The target is a site-specific integrase from Lachnospiraceae.

Target sequence: MAVMKNQKTGMWEVRTYYKDWTGTRRQKTKRGFAKKSEAQEWERAFKLKDEMNINMKFKDFAELYLSDIQPRIKYNSFLTKKHIIETKILPYFGRRKLNEIRPADVIQWQNEIMKLKSNKTFL

Starting minibinder: EEEEEREEIMERIEELQEIFRELKEEMEKRMDKAEEEEEKEEKKDDDDDDDDKKRKLIKKIIKLIIIFEIYDVMLDFFRYMFKYIKKNQ

Computed backbone of the complex, before any changes:
Amino acid sequence: MAVMKNQKTGMWEVRTYYKDWTGTRRQKTKRGFAKKSEAQEWERAFKLKDEMNINMKFKDFAELYLSDIQPRIKYNSFLTKKHIIETKILPYFGRRKLNEIRPADVIQWQNEIMKLKSNKTFL
Amino acid sequence: EEEEEREEIMERIEELQEIFRELKEEMEKRMDKAEEEEEKEEKKDDDDDDDDKKRKLIKKIIKLIIIFEIYDVMLDFFRYMFKYIKKNQ
């Protein structure tokens, strides 16, 4: 049972399980709902997000990558990687899941980035 | 079941990494060729149209360097995804 009433406070809470983008099962608990319906709606919205995590799009991985490397590399290096990902990679692949990217899509992407004129902001 | 899906995703990442690695190697060959052309132009003659031809070759080399950096970021990104998926077996 994911939605439960805390008998001490009279408030509703939700305990639910999800898989992160790596497939690891994790637990999330949210407390402090005044109404049962509010807890149920939060759980429904959370499970919709969890289903998206199982079938993550390329852009979702890019956000995780950028968030993870940001504290680990120099600021200017981070800005360069972020710029490349946002302008040269995500516009072509961001809406796709990893298993939807085909070799032909990569070749088409290469052809498109080779058409780019000089881009001084990249240097 | 979940392990099988993870393994399939990891195989997809490896396939994409190999494709990008091959494309990066192709760009390396193009850069070597462009650098070789630049060296020939420097030795070839006095000055005439040299500046225009040199500028074209330098722009081509700069463009290839930019594209090479894009491939490096993409490969680093795929390596990151593979590593985390593998660790979270």
């Amino acid at each position: 049972m994911a939605v439960m009433k805390n008998q001490k406070t009279g408030m509703w809470e939700v305990r639910t399980y999800y898989k992160d983008w790596t497939g690891t099962r994790r637990q999330k608990t949210k407390r402090g709902f005044a109404k049962k319906s509010e807890a149920q709606e939060w759980e429904r919205a959370f499970k919709l997000k969890d289903e998206m995590n199982i079938n993550m799009k390329f852009k979702d991985f890019a956000e995780l990558y950028l968030s993870d490397i940001q504290p680990r590399i120099k600021y200017n290096s981070f800005l360069t990687k972020k710029h490349i990902i946002e302008t040269k990679i995500l516009p072509y692949f961001g809406r796709r899941k990893l298993n939807e990217i085909r070799p032909a899509d990569v070749i088409q992407w290469q052809n498109e980035i080779m058409k780019l004129k000089s881009n001084k902001t990249f240097l | 079941e979940e392990e099988e899906e993870r393994e399939e995703i990891m195989e997809r990442i490896e396939e994409l990494q190999e494709i990008f690695r091959e494309l990066k190697e192709e760009m390396e060959k193009r850069m070597d060729k462009a650098e070789e052309e630049e060296e020939k132009e420097e030795k070839k003659d006095d000055d005439d149209d040299d500046d225009d031809k040199k500028r074209k070759l330098i722009k081509k080399i700069i463009k290839l360097i930019i594209i090479f950096e894009i491939y490096d970021v993409m490969l680093d990104f795929f390596r990151y995804m593979f590593k985390y998926i593998k660790k979270n077996q």

All structures and binding outcomes here come from computation, and none has been measured.

## Variant 1: positions 26, 69 and 71

The binder changes E to N at position 26, E to Q at 69 and Y to L at 71. Computed binding stays about level, and the starting design is kept.

Y71 rests against the target's W109 and Q110 and hydrogen bonds to Q110; leucine keeps only the W109 contact. Positions 26 and 69 are marginal before and after. Elsewhere, the binder's K63 gains packing and a backbone hydrogen bond with target L116, which may offset the loss.

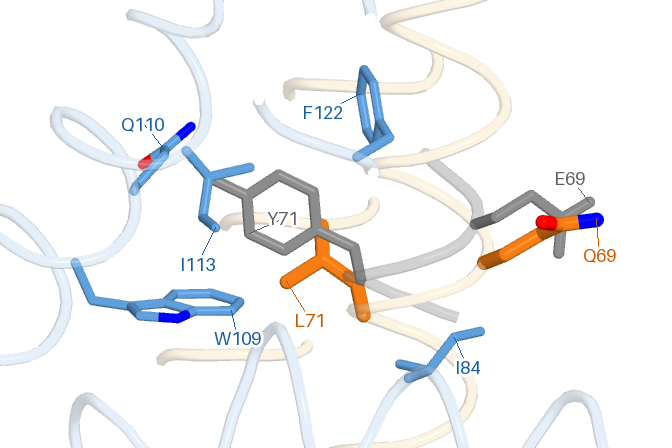
Y71L and E69Q near target I84, W109 and Q110, with old side chains gray, new ones orange and target residues blue. The close-ups each come from a single predicted structure, whose polar contacts are dashed; a bond that most other predictions lack is treated as absent in the text.

## Variant 2: positions 20 and 81

F to W at position 20 and M to Y at 81 together come out behind in the prediction.

The binder's F20 lies against target V106 and W109, and its M81 against target F61 and L98. Both replacements are bulkier and could crowd these hydrophobic patches, but the variant has no reliable placement on the target to confirm this.

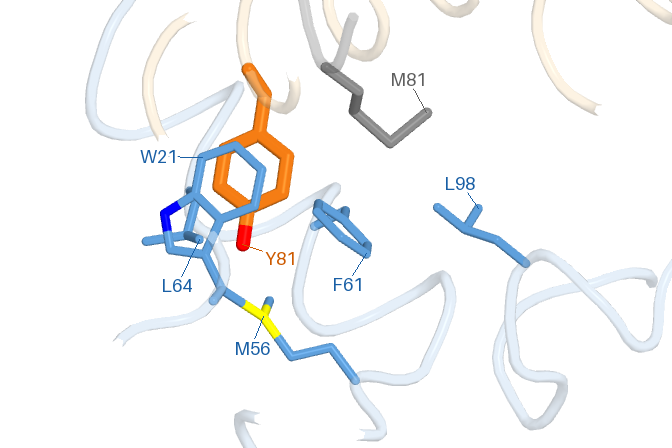
M81Y, overlaid on the earlier design's pose, near target F61, L64 and L98.

## Variant 3: positions 22, 63 and 80

Here the changes are E to R at position 22, K to F at 63 and Y to H at 80. The modelled interface improves, making this the best design so far, and all three carry forward.

Phenylalanine at 63 gives up lysine's hydrogen bond to the backbone of target M114, but keeps the packing there and extends it to target K117 and F122. Histidine at 80 leaves target L64, stays against Y65 and adds a hydrogen bond to D68. Either the broader nonpolar surface or the new polar pairing could explain the gain. Position 22 makes no lasting contact.

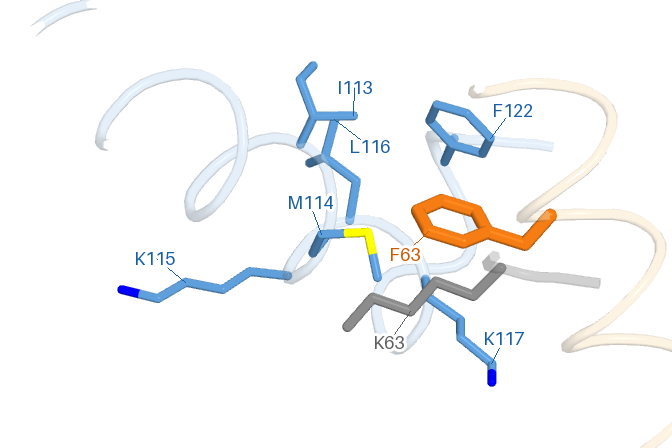
K63F beside target M114, K117 and F122.

## Variant 4: positions 74, 87 and 88

Computed binding goes down with M to A at position 74, K to R at 87 and N to M at 88.

Of the original residues, only M74 steadily touches the target, at F58 and I89. Alanine probably leaves a gap against these hydrophobic side chains, although the predicted arrangement is too uncertain to show it.

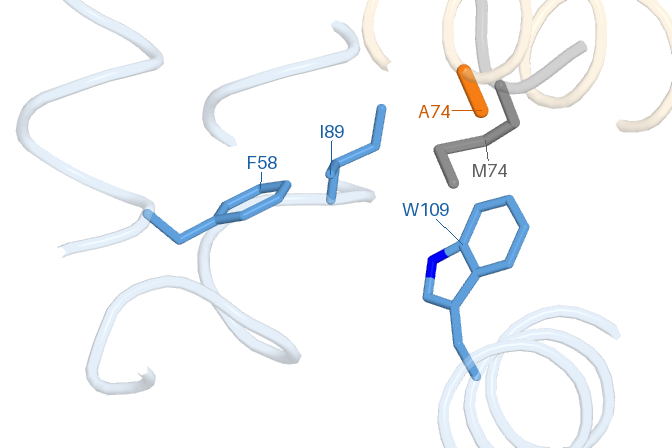
M74A near target F58, I89 and W109.

## Variant 5: positions 12, 76 and 80

This variant combines R to K at position 12, D to P at 76 and H to Y at 80. It ranks far lower, with no dependable binding position.

Each change disturbs a hydrogen-bonding residue: R12 bonds to the backbone of target I101, D76 to target Y65 and H80 to target D68. Proline also lacks the backbone NH that a helix needs, making it a strong suspect in the middle of the binder's second helix.

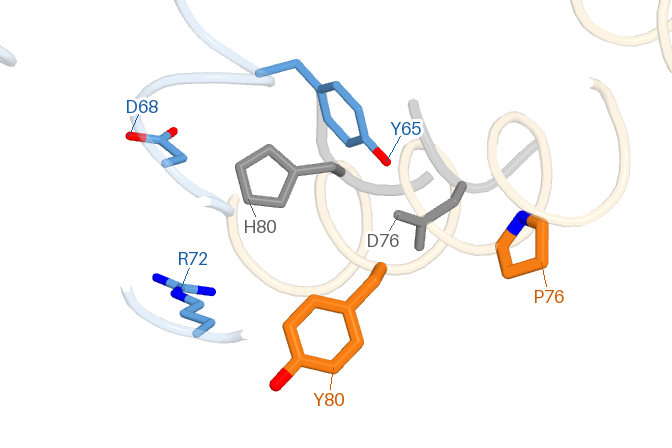
H80Y and D76P, overlaid on the earlier design's pose, near target Y65, D68 and R72.

## Variant 6: positions 12, 74 and 81

R to K at position 12, with M to Q at both 74 and 81, is strongly disfavored by the calculation.

M74 meets target F58 and I89, while M81 now meets target F61 and Y65. Glutamine is about methionine's size, but its amide is costly to bury without hydrogen-bonding partners. That may be why no convincing complex emerges, though lysine at 12 could contribute.

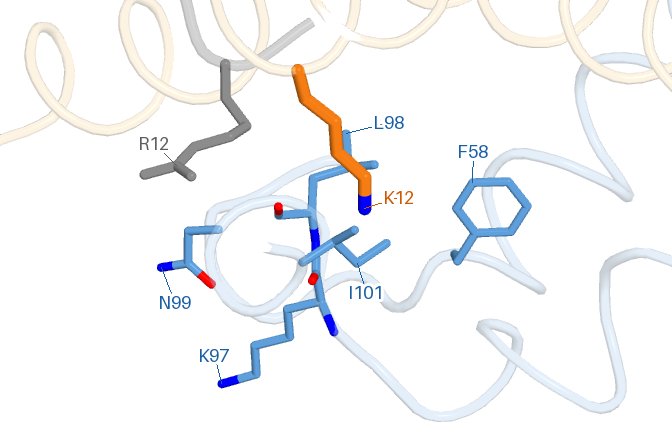
R12K, overlaid on the earlier design's pose, near target L98, N99 and I101.

## Variant 7: positions 16 and 88

With L to I at position 16 and N to M at 88, computed binding goes up sharply. Both changes are kept in the new best design so far.

L16 touches only target I101, whereas isoleucine also reaches R102, P103 and V106. M88 settles against target K49, D50 and N53, where asparagine had no stable contact. The whole binder shifts: its I9 gains target N99, its R12 gains R102, its I19 trades V106 for I107, and its M74 leaves F58. The benefit may come from this reseating, and neither change can be credited alone.

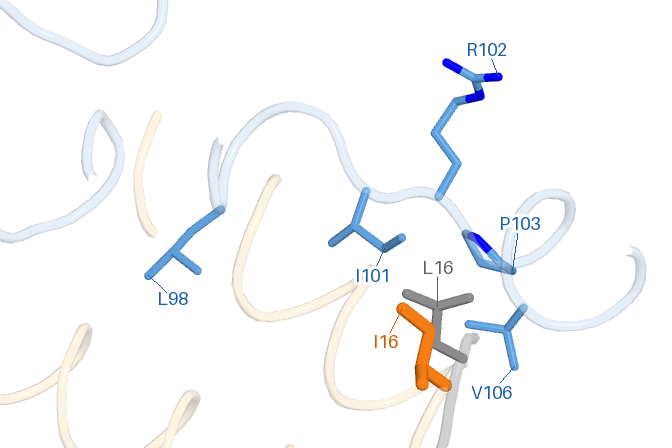
L16I beside target I101, R102, P103 and V106.

## Variant 8: positions 12, 32 and 41

The next changes are R to T at position 12, D to A at 32 and E to A at 41. The modelled interface deteriorates.

R12 hydrogen bonds to the backbone of target N99 and I101. Threonine still lies against target R102 and P103 but loses those bonds, presumably because it is too short. Positions 32 and 41 stay clear of the target, so position 12 is the likeliest cause.

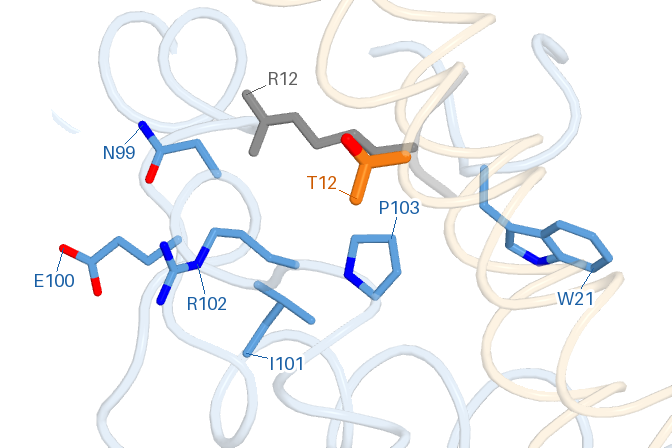
R12T beside the target segment from N99 to P103.

## Variant 9: positions 9 and 77

Changing I to V at position 9 and F to R at 77 puts the design far behind in the prediction.

I9 contacts target I54 and N99, and F77 sits among target F58, F61, A62, Y65 and I85. The variant cannot be placed with confidence, but a charge in that largely hydrophobic pocket seems more disruptive than trimming a methyl group at 9.

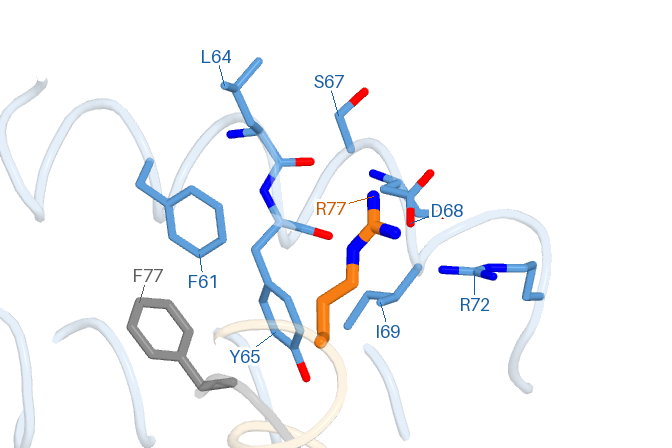
F77R, overlaid on the earlier design's pose, near target F61, Y65 and D68.

## Variant 10: positions 2, 71 and 77

E to Q at position 2, Y to L at 71 and F to W at 77 send computed binding steeply down, leaving the binder's placement uncertain.

E2 has no regular partner on the target, and leucine at 71 was tolerated in variant 1, albeit in an earlier design. This points toward tryptophan at 77, which may be too large for the pocket beside target F58, F61 and Y65.

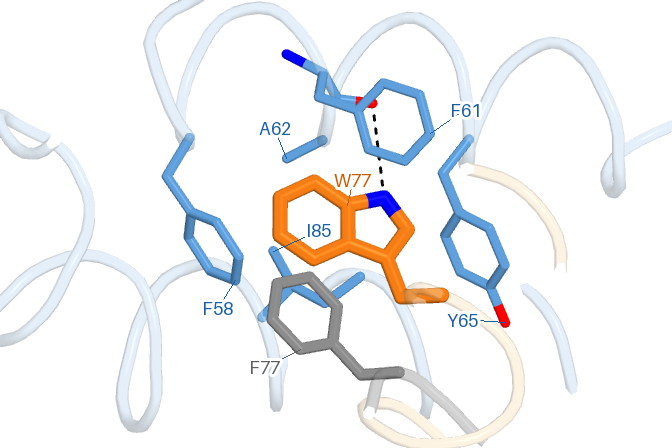
F77W among target F58, F61, A62, Y65 and I85.

## Variant 11: positions 2, 9 and 12

The binder takes E to S at position 2, I to N at 9 and R to I at 12, and ranks much lower.

Polar N9 loses isoleucine's packing on target I54 and N99. I12 touches target W21 and P103, but its side chain cannot supply arginine's hydrogen bonds. The binder's I16 also leaves target I101, and its H80 loses packing on D68. Position 2 remains out of contact, so loosening further along the first helix is a plausible explanation.

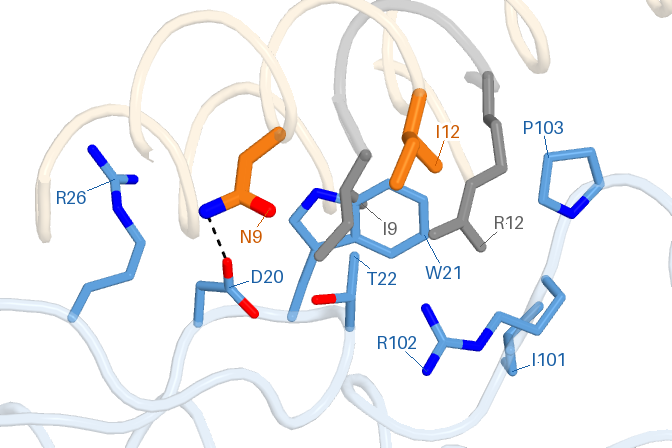
R12I and I9N near target W21, I101, R102 and P103.

## Variant 12: positions 1, 8 and 71

The calculation heavily disfavors E to P at position 1, E to S at 8 and Y to R at 71.

Positions 1 and 8 do not engage the target. Arginine at 71 loses tyrosine's hold on both W109 and Q110 of the target. Since the tolerated leucine kept W109, nonpolar packing there may matter more than the hydrogen bond. Elsewhere, binder M27 gains target M114, while binder I16 loses I101.

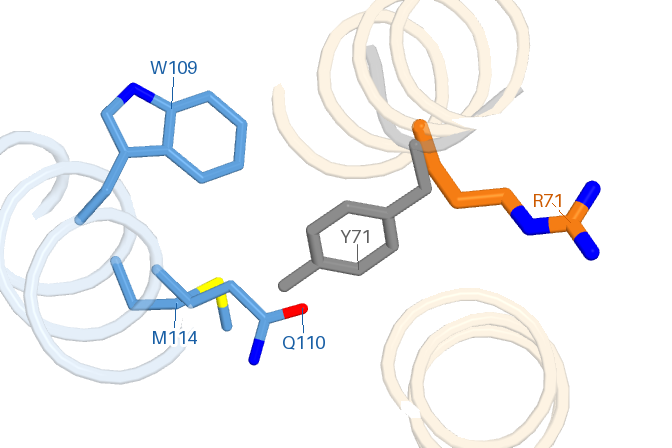
Y71R near target W109, Q110 and M114.

## Variant 13: positions 2, 77 and 87

E to T at position 2, F to V at 77 and K to R at 87 come out ahead in the prediction. All three pass into the best design so far.

Valine keeps target F58, F61 and Y65 but no longer reaches A62 or I85. The binder's M74 regains target F93, and its I16 loses I101. Positions 2 and 87 make no persistent contact. A compact hydrophobic residue at 77 may let the helix settle more comfortably, but the contacts do not clearly explain the gain.

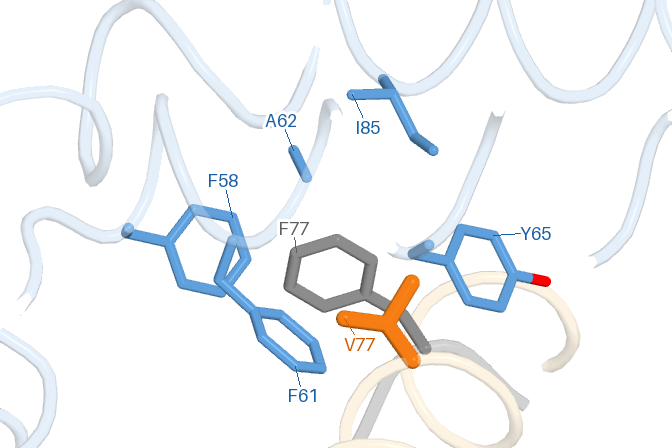
F77V among target F58, F61, A62, Y65 and I85.

## Variant 14: positions 12 and 54

Pairing R to T at position 12 with K to I at 54 lowers computed binding.

R12 sits near the target's like-charged R102, yet packs against it and hydrogen bonds to the backbone of N99. Threonine retains only target P103, so relieving the repulsion apparently does not repay the lost contacts. Binder position 54 stays off the interface. The binder's E5 also loses target I54, and its H80 loses the bond to D68.

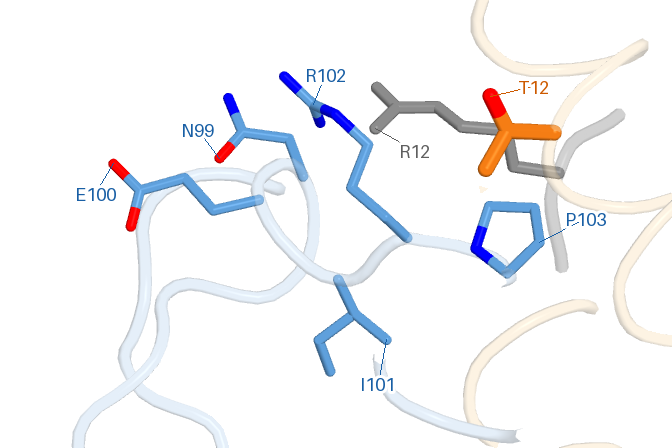
R12T near target N99, R102 and P103.

## Variant 15: positions 12, 62 and 71

With R to T at position 12, I to Q at 62 and Y to A at 71, the modelled interface deteriorates badly and no trustworthy arrangement is found.

Besides shortening R12, this makes the residue facing target L123 polar and removes the ring that covers target W109 and Q110. The drop exceeds those of the earlier T12 variants, suggesting an added cost at 62, 71 or both.

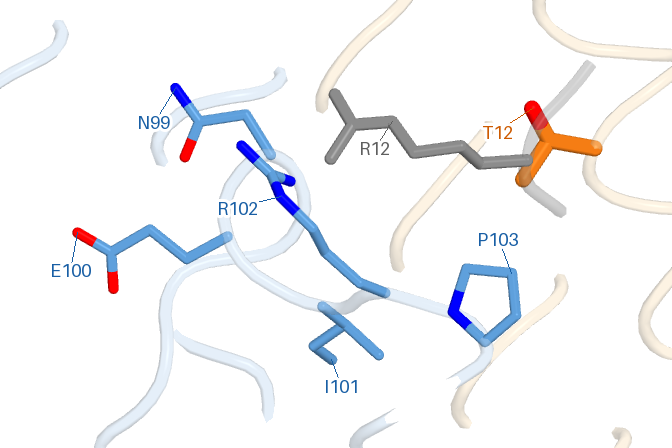
R12T, overlaid on the earlier design's pose, near target N99, R102 and P103.

## Variant 16: positions 69 and 76

A variant with E to M at position 69 and D to Y at 76 ranks far lower.

E69 only grazes target I84, whereas D76 lies against target Y65 and hydrogen bonds to it. A large ring may not fit where the short carboxylate does, but without a well-defined complex this remains an inference.

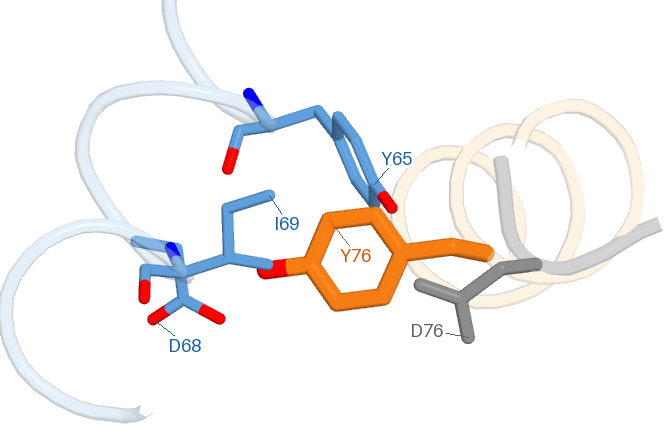
D76Y, overlaid on the earlier design's pose, near target Y65, D68 and I69.

## Variant 17: positions 12, 71 and 84

Computed binding falls a long way with R to D at position 12, Y to H at 71 and Y to F at 84.

D12 forms a salt bridge with target R102 but loses the backbone bond to N99. H71 only brushes target W109 and Q110. F84 keeps target F61 and exchanges L64 for N53, M56 and L98. The binder shifts, gaining on its second helix while its E5, I9 and F20 lose target I54, N99 and W109, respectively. An attractive charge pair does not appear to compensate for those losses.

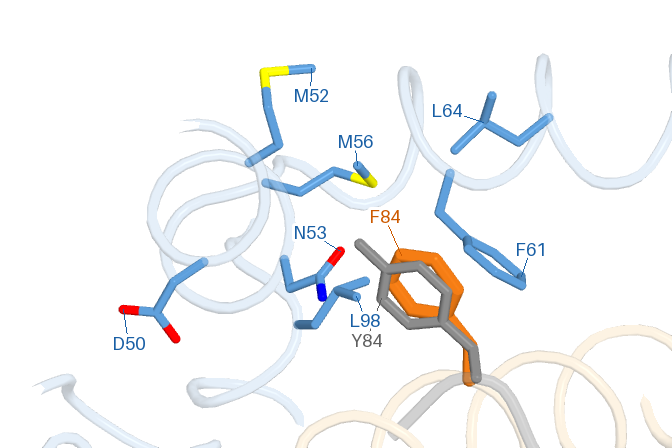
Y84F near target N53, M56, F61, L64 and L98.

## What this target wants

The best design overall is variant 13, which comes out far ahead of the start in the prediction and has a confidently modelled interface.

Final sequence: ETEEEREEIMERIEEIQEIFRRLKEEMEKRMDKAEEEEEKEEKKDDDDDDDDKKRKLIKKIIFLIIIFEIYDVMLDVFRHMFKYIKRMQ

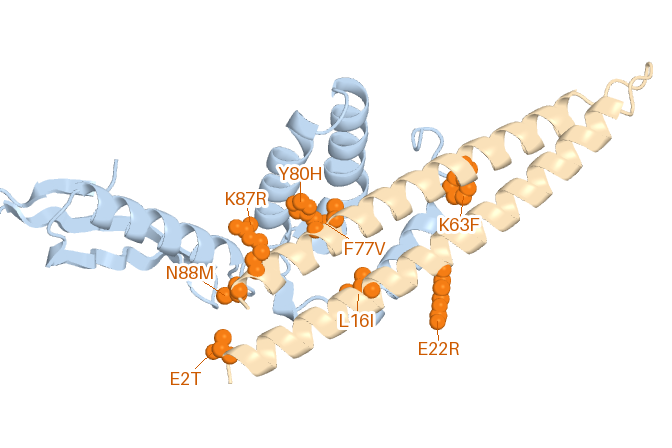
The final complex, with the target pale blue, the binder pale orange and side chains that differ from the start as orange spheres.

The predictions favor two helices presenting mostly hydrophobic side chains, though changes came in groups and individual roles are inferred. On the binder's first helix, I9 meets target I54 and N99, while I16, I19 and F20 cover the stretch from R102 to W109. Position 12 does best as arginine, which reaches the target backbone at N99.

On the second helix, F63, I66, I67 and I70 gather around target F122, and Y71 covers W109 and Q110. Flexible, nonpolar M74 and M81 and compact V77 fill the surface formed by target F58, F61, I89, F93 and L98. Beside them, polar D76 and H80 hydrogen bond to target Y65 and D68. M88 is retained but is not among the final contacts.

The calculations argue against charge or extra bulk at 77, small or polar residues at 74, larger or polar ones at 81, proline or tyrosine at 76, replacing R12, and any residue at 71 that gives up packing on target W109.